# Fitting an antibody to PtsH, swap by swap

The surface this antibody covers on bacterial PtsH is built from two helical stretches, with loops and a bit of strand alongside. The helices offer alanines, leucines and isoleucines next to a lysine and an asparagine. The loops add small side chains, and the strand an aspartate.

The target sequence: MTDYKILSRTTTIKNALGMHARPAAMIAKLALNATAAIWIGDGENRADASSIIDMLSLGCPKGYEVTLEAENEADMPILDSIKDIIDKGFGENLDG

The starting antibody Fv: VH: QITLKESGPTLVKPTQTLTLTCTVSGFSLTSYIMHWIRQPPGKALEWLGVILKGGRVEYNAAFMSRLTITKDNSKNQVVLTMNNMDPVDTATYYCARLSPDYLYLDYWGQGTLVTVSS VL: DIQMTQSPSSLSASVGDRVTITCKASQDIYDILAWYQQKPGKAPKLLIYDASNRATGVPDRFSGSGYGTDFTFTISSLQPEDIATYFCQQYIGRPLTFGQGTKLEIK

Computed backbone of the complex, before any changes:
Amino acid sequence: MTDYKILSRTTTIKNALGMHARPAAMIAKLALNATAAIWIGDGENRADASSIIDMLSLGCPKGYEVTLEAENEADMPILDSIKDIIDKGFGENLDG
Amino acid sequence: QITLKESGPTLVKPTQTLTLTCTVSGFSLTSYIMHWIRQPPGKALEWLGVILKGGRVEYNAAFMSRLTITKDNSKNQVVLTMNNMDPVDTATYYCARLSPDYLYLDYWGQGTLVTVSS
Amino acid sequence: DIQMTQSPSSLSASVGDRVTITCKASQDIYDILAWYQQKPGKAPKLLIYDASNRATGVPDRFSGSGYGTDFTFTISSLQPEDIATYFCQQYIGRPLTFGQGTKLEIK
Repeated sequence: MTDYKILSRTTTIKNALGMHARPAAMIAKLALNATAAIWIGDGENRADASSIIDMLSLGCPKGYEVTLEAENEADMPILDSIKDIIDKGFGENLDG
Repeated sequence: QITLKESGPTLVKPTQTLTLTCTVSGFSLTSYIMHWIRQPPGKALEWLGVILKGGRVEYNAAFMSRLTITKDNSKNQVVLTMNNMDPVDTATYYCARLSPDYLYLDYWGQGTLVTVSS
Repeated sequence: DIQMTQSPSSLSASVGDRVTITCKASQDIYDILAWYQQKPGKAPKLLIYDASNRATGVPDRFSGSGYGTDFTFTISSLQPEDIATYFCQQYIGRPLTFGQGTKLEIK
């Protein structure tokens, strides 16, 4: 049965500096392992998660809710890996 | 030992199609991302495109209407096809591997010079 | 596309000299920049990544610095084997783009 499967995860930016170059590079390295495109969005705009510069253009500061989307079901483990590093604040200071 | 080697014709006439093969050893194409780059004589390197581990491709917009990049993981080959060659396409063509830990190109082939002339 | 502008286009120096090459990006690329050495007839070889980190096996005389749009590559004491063309490359976005190169010669 083909239905509208939810190929997404939601999380919140937790680190004090938000989506800057280091977090974007960490996400891009994971997203490049995917078989299809991975997207990260803020509800209004979305970026290719394999593109550092596209993710920096979103400008997601601490506290922003982001949605991760896969285009291929096989990429859900990669989506979960990206969610995990976001949930851990990219290993950065959460307070500033 | 990690090696990359480009092979194919060294002379092509205008309007013909170029096919170059990059043969790799010492690593698996299922685990690494591959790029094609060229260098016209005396000019800067130009990025042509990338093929991801799963086979997804992205091309430089300047060339995308003429380019196809494919790979055969079992043969350790990445193939560049470029249609409608012109003398300005004369260049040394390289394949290169993306570093697994970083986002730069860590191994390059020796390159193959392709001359386009009538 | 992000334009990389490199200077000088050529440079002549003596063994033992300090050599400096600059690279400018048309927009902020943070530290997401590599420097390559290319000897005649050879493939490029990575020297510096993330603006300032030496690749494995690269001699200490090679260094890089910079952040944002302005970057510097330095050879602290030029050796005869350093005759090559040097160029920068940004990898923050696709298409990947490269400086025009600096041809370094020994006088």

All structures and binding outcomes here are computed, and none is measured in a lab. Antibody residues are marked VH or VL, while unmarked residues belong to PtsH. Numbering is sequential along each chain. Each variant is built on, and compared with, the best design so far, called the working design.

## 1. VH 103 and VL 93

Problem: What happens with L to E at VH position 103 and G to Y at VL position 93?

Solution: The variant ranks far lower, with no reliable binding pose. Originally, VH L103 in CDR-H3 rests against K29 and I52, and VL G93 in CDR-L3 grazes I53. A charge beside I52 or a ring in glycine's space could be responsible.

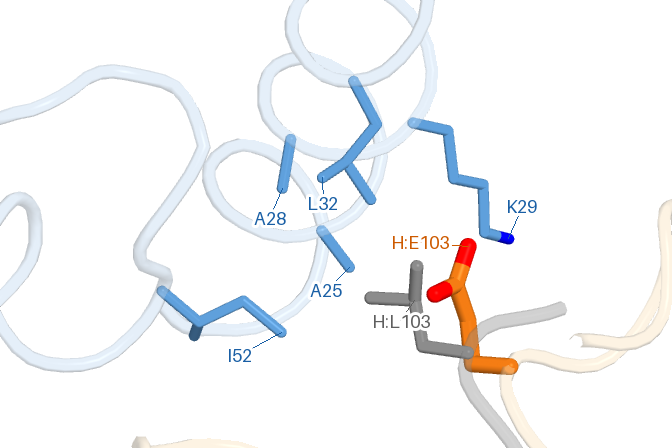
L to E at VH position 103, overlaid on the earlier pose near K29 and I52, with the old side chain gray, the new orange and target residues blue. Here and below, any dashes link polar atoms that lie close in one sampled model; the text follows the consensus of the predictions, so the two can differ.

## 2. VH 100 and VL 32

Problem: How about P to I at VH position 100 with I to F at VL position 32?

Solution: Predicted binding is improved, and both swaps enter the working design. In CDR-L1, VL I32 meets only I52, whereas phenylalanine also covers A21 and A25. Small alanines plausibly leave room for a flat ring. VH position 100 makes no lasting contact either way, though its contribution cannot be separated out.

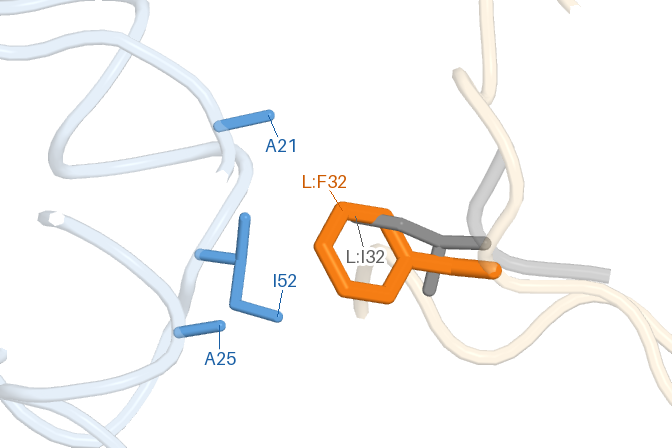
I to F at VL position 32, with A21, A25 and I52.

## 3. VH 102 and VL 94

Problem: What follows from Y to L at VH position 102 and R to E at VL position 94?

Solution: The pair is predicted to be strongly deleterious, leaving the pose uncertain. Beforehand, VH Y102 only brushes K29, while VL R94 hydrogen-bonds to S50. Glutamate may forfeit that bond and repel nearby D48.

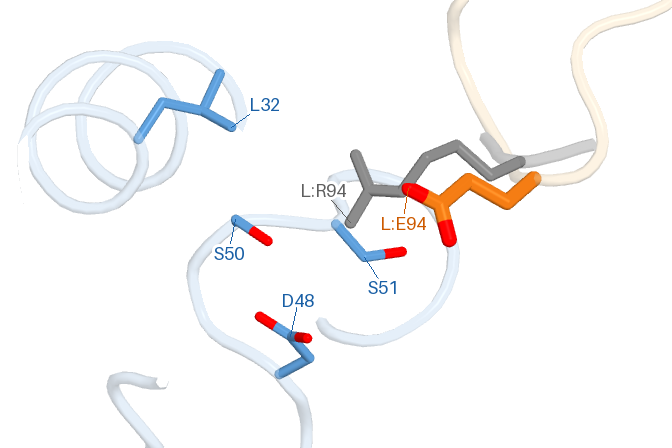
R to E at VL position 94, overlaid on the earlier pose near D48 and S50.

## 4. VL 32 and VL 92

Problem: How do F to Y at VL position 32 and I to M at VL position 92 fare?

Solution: They rank much lower, and no dependable pose emerges. VL F32 normally covers A21, A25 and I52, while VL I92 nestles against I52 and I53, sharing a backbone hydrogen bond with the latter. An added hydroxyl or a more flexible chain may suit this nonpolar patch poorly.

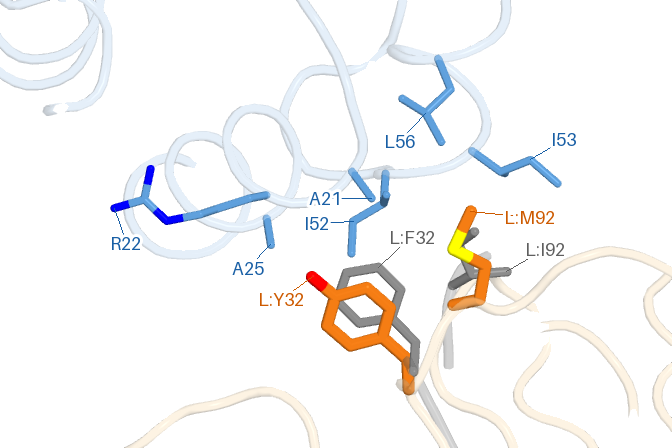
F to Y at VL position 32 and I to M at VL position 92, with A21, A25, I52 and I53.

## 5. VL 93 and VL 94

Problem: What if G to S at VL position 93 accompanies R to E at VL position 94?

Solution: Predicted binding is sharply reduced, and the antibody cannot be placed with confidence. The glycine beside I53 and the arginine bonded to S50 are both gone, so either loss could matter.

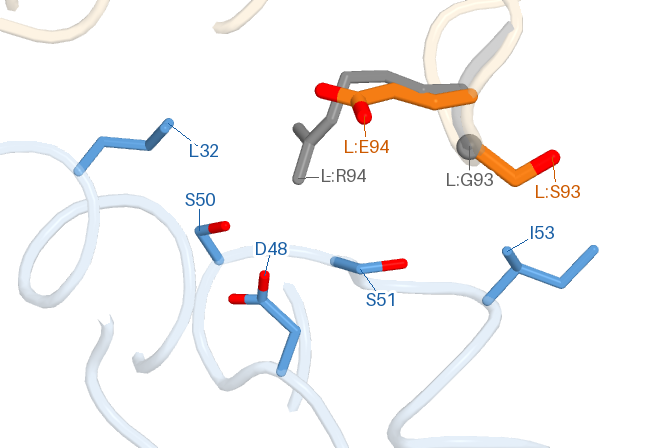
G to S at VL position 93 and R to E at VL position 94, overlaid on the earlier pose near D48, S50 and I53.

## 6. VH 53

Problem: What does K to Y at VH position 53 do?

Solution: This variant is predicted to bind worse. The CDR-H2 lysine lies against N33 and hydrogen-bonds to it. Tyrosine touches both L32 and N33 but loses the bond, which seems worth more than the added packing.

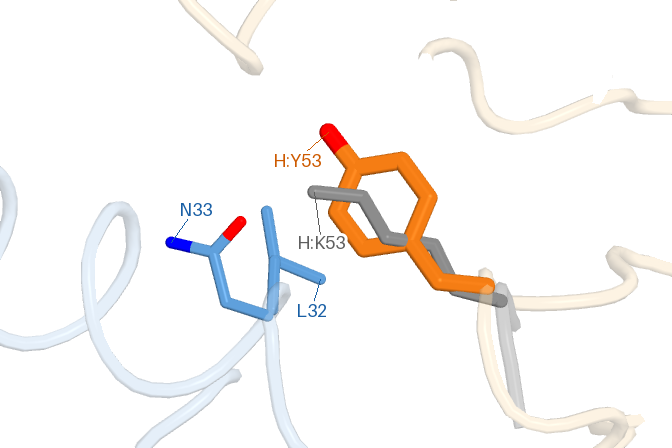
K to Y at VH position 53, with L32 and N33.

## 7. VH 101 and VL 91

Problem: Where do D to E at VH position 101 and Y to F at VL position 91 lead?

Solution: Predicted binding is essentially unchanged, and neither swap is kept. Before and after, the VH residue just reaches K29 and the VL residue just reaches I52. Such marginal contacts may tolerate conservative swaps.

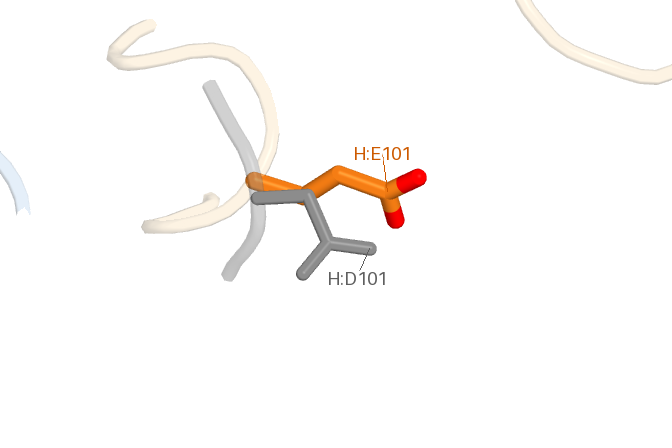
D to E at VH position 101, with no target residue close enough to draw.

## 8. VH 103 and VL 27

Problem: What about L to I at VH position 103 plus Q to G at VL position 27?

Solution: The combination ranks lower. Leucine sits against K29 and I52, but isoleucine only skims K29, suggesting that shape matters as well as hydrophobicity. The VL swap also removes a faint contact with I53.

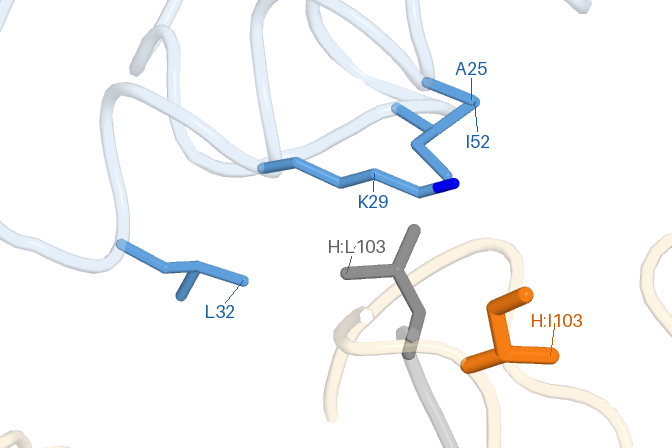
L to I at VH position 103, with K29 and I52.

## 9. VL 94

Problem: How does R to F at VL position 94 fare?

Solution: It is predicted to bind far worse, without a trustworthy pose. Phenylalanine has no charge and cannot replace the side-chain hydrogen bonding available to arginine at S50. This single swap points to a need for arginine's polar chemistry.

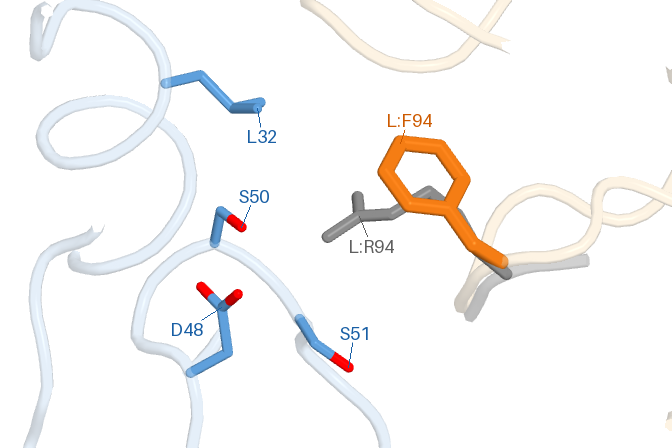
R to F at VL position 94, with D48 and S50.

## 10. VH 55 and VL 93

Problem: What comes of G to L at VH position 55 and G to P at VL position 93?

Solution: The variant ranks far lower, and its pose is unresolved. The glycines lightly touch T35 and I53, respectively. Leucine adds bulk and proline restricts the backbone, so either might distort its loop.

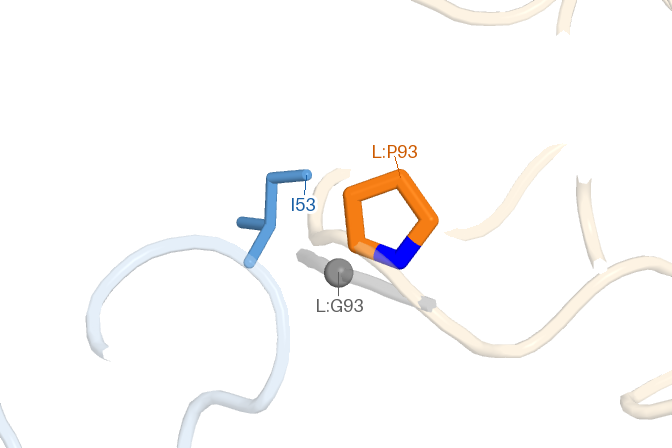
G to P at VL position 93, with I53.

## 11. VH 103 and VL 30

Problem: What is the effect of L to R at VH position 103 with Y to F at VL position 30?

Solution: Predicted binding is greatly reduced. Arginine loses leucine's hold on K29 and I52, while VL F30 keeps tyrosine's contacts with A21 and L56, making the VH swap the likelier cause. VH Y102 gains packing against K29 and L32 and a hydrogen bond to N33, but these do not compensate.

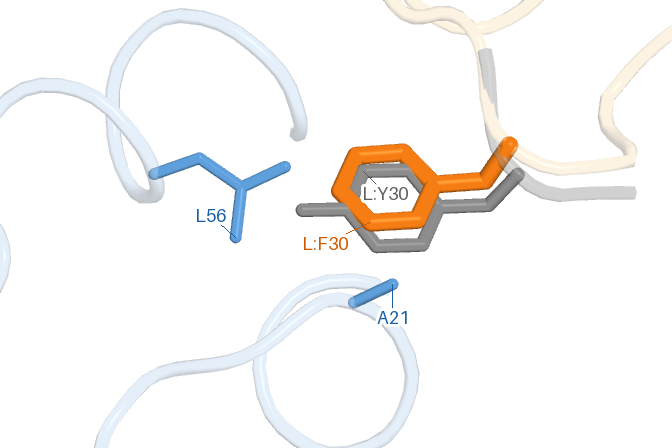
Y to F at VL position 30, with A21 and L56.

## 12. VH 56 and VL 30

Problem: What happens with R to L at VH position 56 and Y to S at VL position 30?

Solution: The pair is predicted to be beneficial and joins the working design. VH R56 contacts A37 and forms a salt bridge with D48, whereas leucine settles against nonpolar A36. VL S30 only grazes A21, giving up tyrosine's packing there and on L56. Meanwhile, VH D101 gains a backbone hydrogen bond to K29. With so much lost, the contacts do not fully explain the gain.

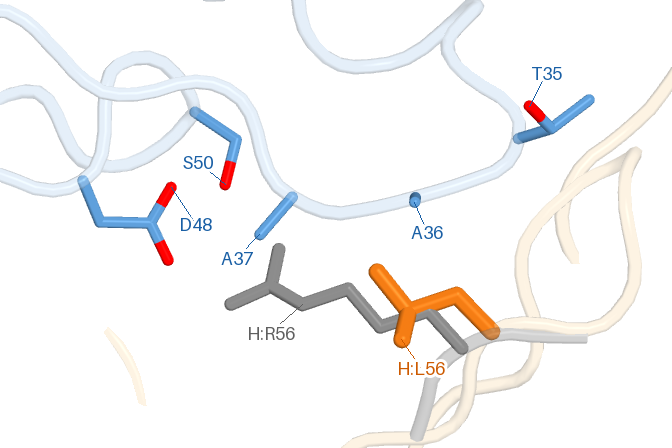
R to L at VH position 56, with A36, A37 and D48.

## 13. VH 104

Problem: What does Y to V at VH position 104 change?

Solution: The variant ranks higher and becomes the working design. Neither side chain steadily touches PtsH, but VH I100 now leans on K29. The smaller residue may help indirectly by letting CDR-H3 settle differently.

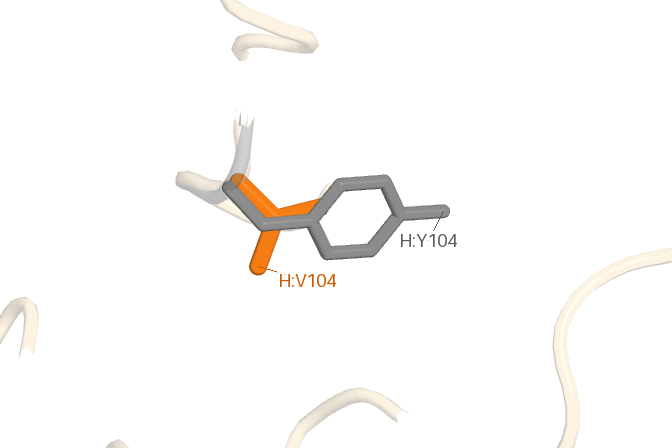
Y to V at VH position 104, with no target residue near enough to show.

## 14. VH 52 and VL 93

Problem: How about L to Y at VH position 52 with G to S at VL position 93?

Solution: Together they are predicted to be highly deleterious. Tyrosine trades light contact with L32 and A34 for firmer contact with L32, and serine presses on I53, which glycine only brushes. A close approach between the negative charges of VH E58 and D48 also disappears. These seemingly helpful changes leave the drop unexplained.

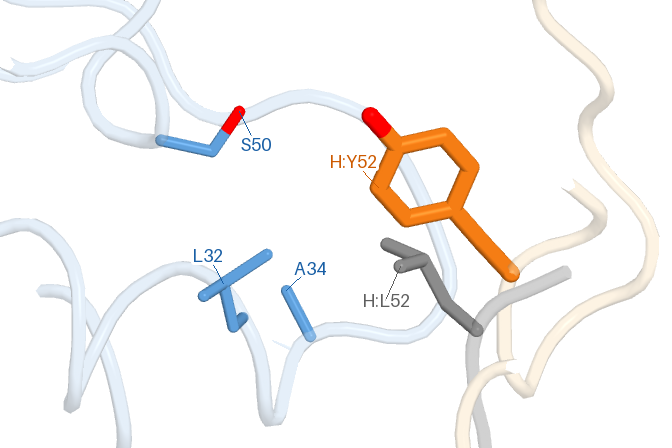
L to Y at VH position 52, with L32, A34 and S50.

## 15. VH 52

Problem: What does L to Y at VH position 52 do alone?

Solution: It ranks lower than the working design. Tyrosine again lies against L32 and loses touch with A34, while VL I92 gains a backbone hydrogen bond with I52. The contacts give no clear cause. The drop is smaller than in variant 14, suggesting that serine at VL position 93 carries its own cost.

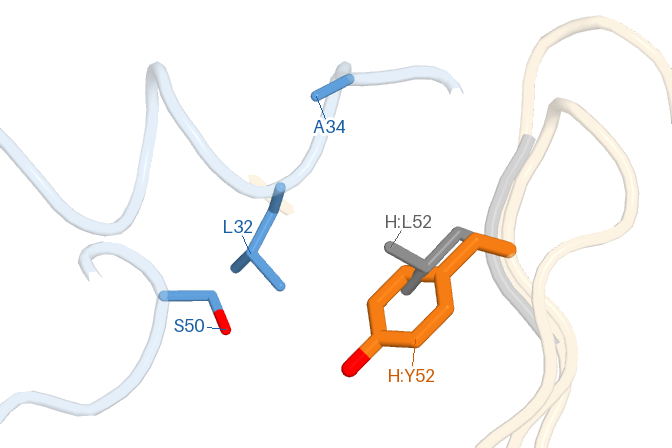
L to Y at VH position 52, beside L32, A34 and S50.

## The resulting design

Variant 13 is the overall best, ranking far higher than the start with a confidently predicted interface. In VH it carries R to L at position 56, P to I at position 100 and Y to V at position 104. In VL it carries Y to S at position 30 and I to F at position 32.

Its sequence: VH: QITLKESGPTLVKPTQTLTLTCTVSGFSLTSYIMHWIRQPPGKALEWLGVILKGGLVEYNAAFMSRLTITKDNSKNQVVLTMNNMDPVDTATYYCARLSIDYLVLDYWGQGTLVTVSS VL: DIQMTQSPSSLSASVGDRVTITCKASQDISDFLAWYQQKPGKAPKLLIYDASNRATGVPDRFSGSGYGTDFTFTISSLQPEDIATYFCQQYIGRPLTFGQGTKLEIK

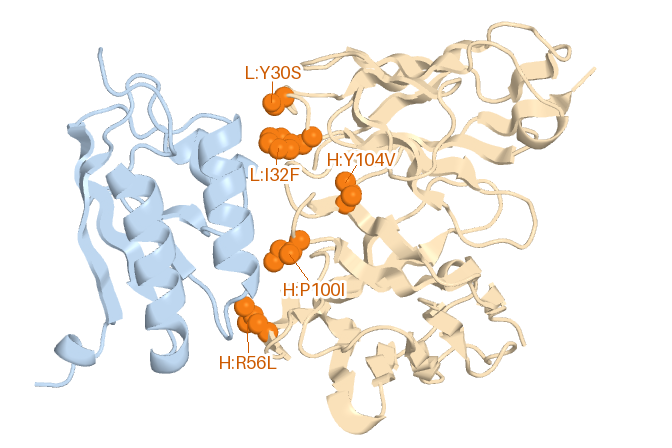
The final complex, with PtsH pale blue, the antibody pale orange and side chains that differ from the start as orange spheres.

## What PtsH wants from a binder

The predictions favor nonpolar cover for the helices: VL F32 over A21, A25 and I52, and VL I92 against I52 and I53. VH I33, VH I100 and VH L103 share the surface around K29 and L32.

They also favor specific polar partners. In the final model, VL R94 bonds to S50 and forms a salt bridge with D48, VH K53 hydrogen-bonds to N33, and VH D101 makes a backbone hydrogen bond to K29. Valine is preferred over tyrosine at VH position 104, while VH L56 and VL S30 are supported only as a pair.

The predictions discourage replacing VL R94 or putting tyrosine at VH positions 52 or 53. Paired swaps also argue for keeping glycine at VL position 93 and leucine at VH position 103, where the variants carrying a charge fare especially poorly.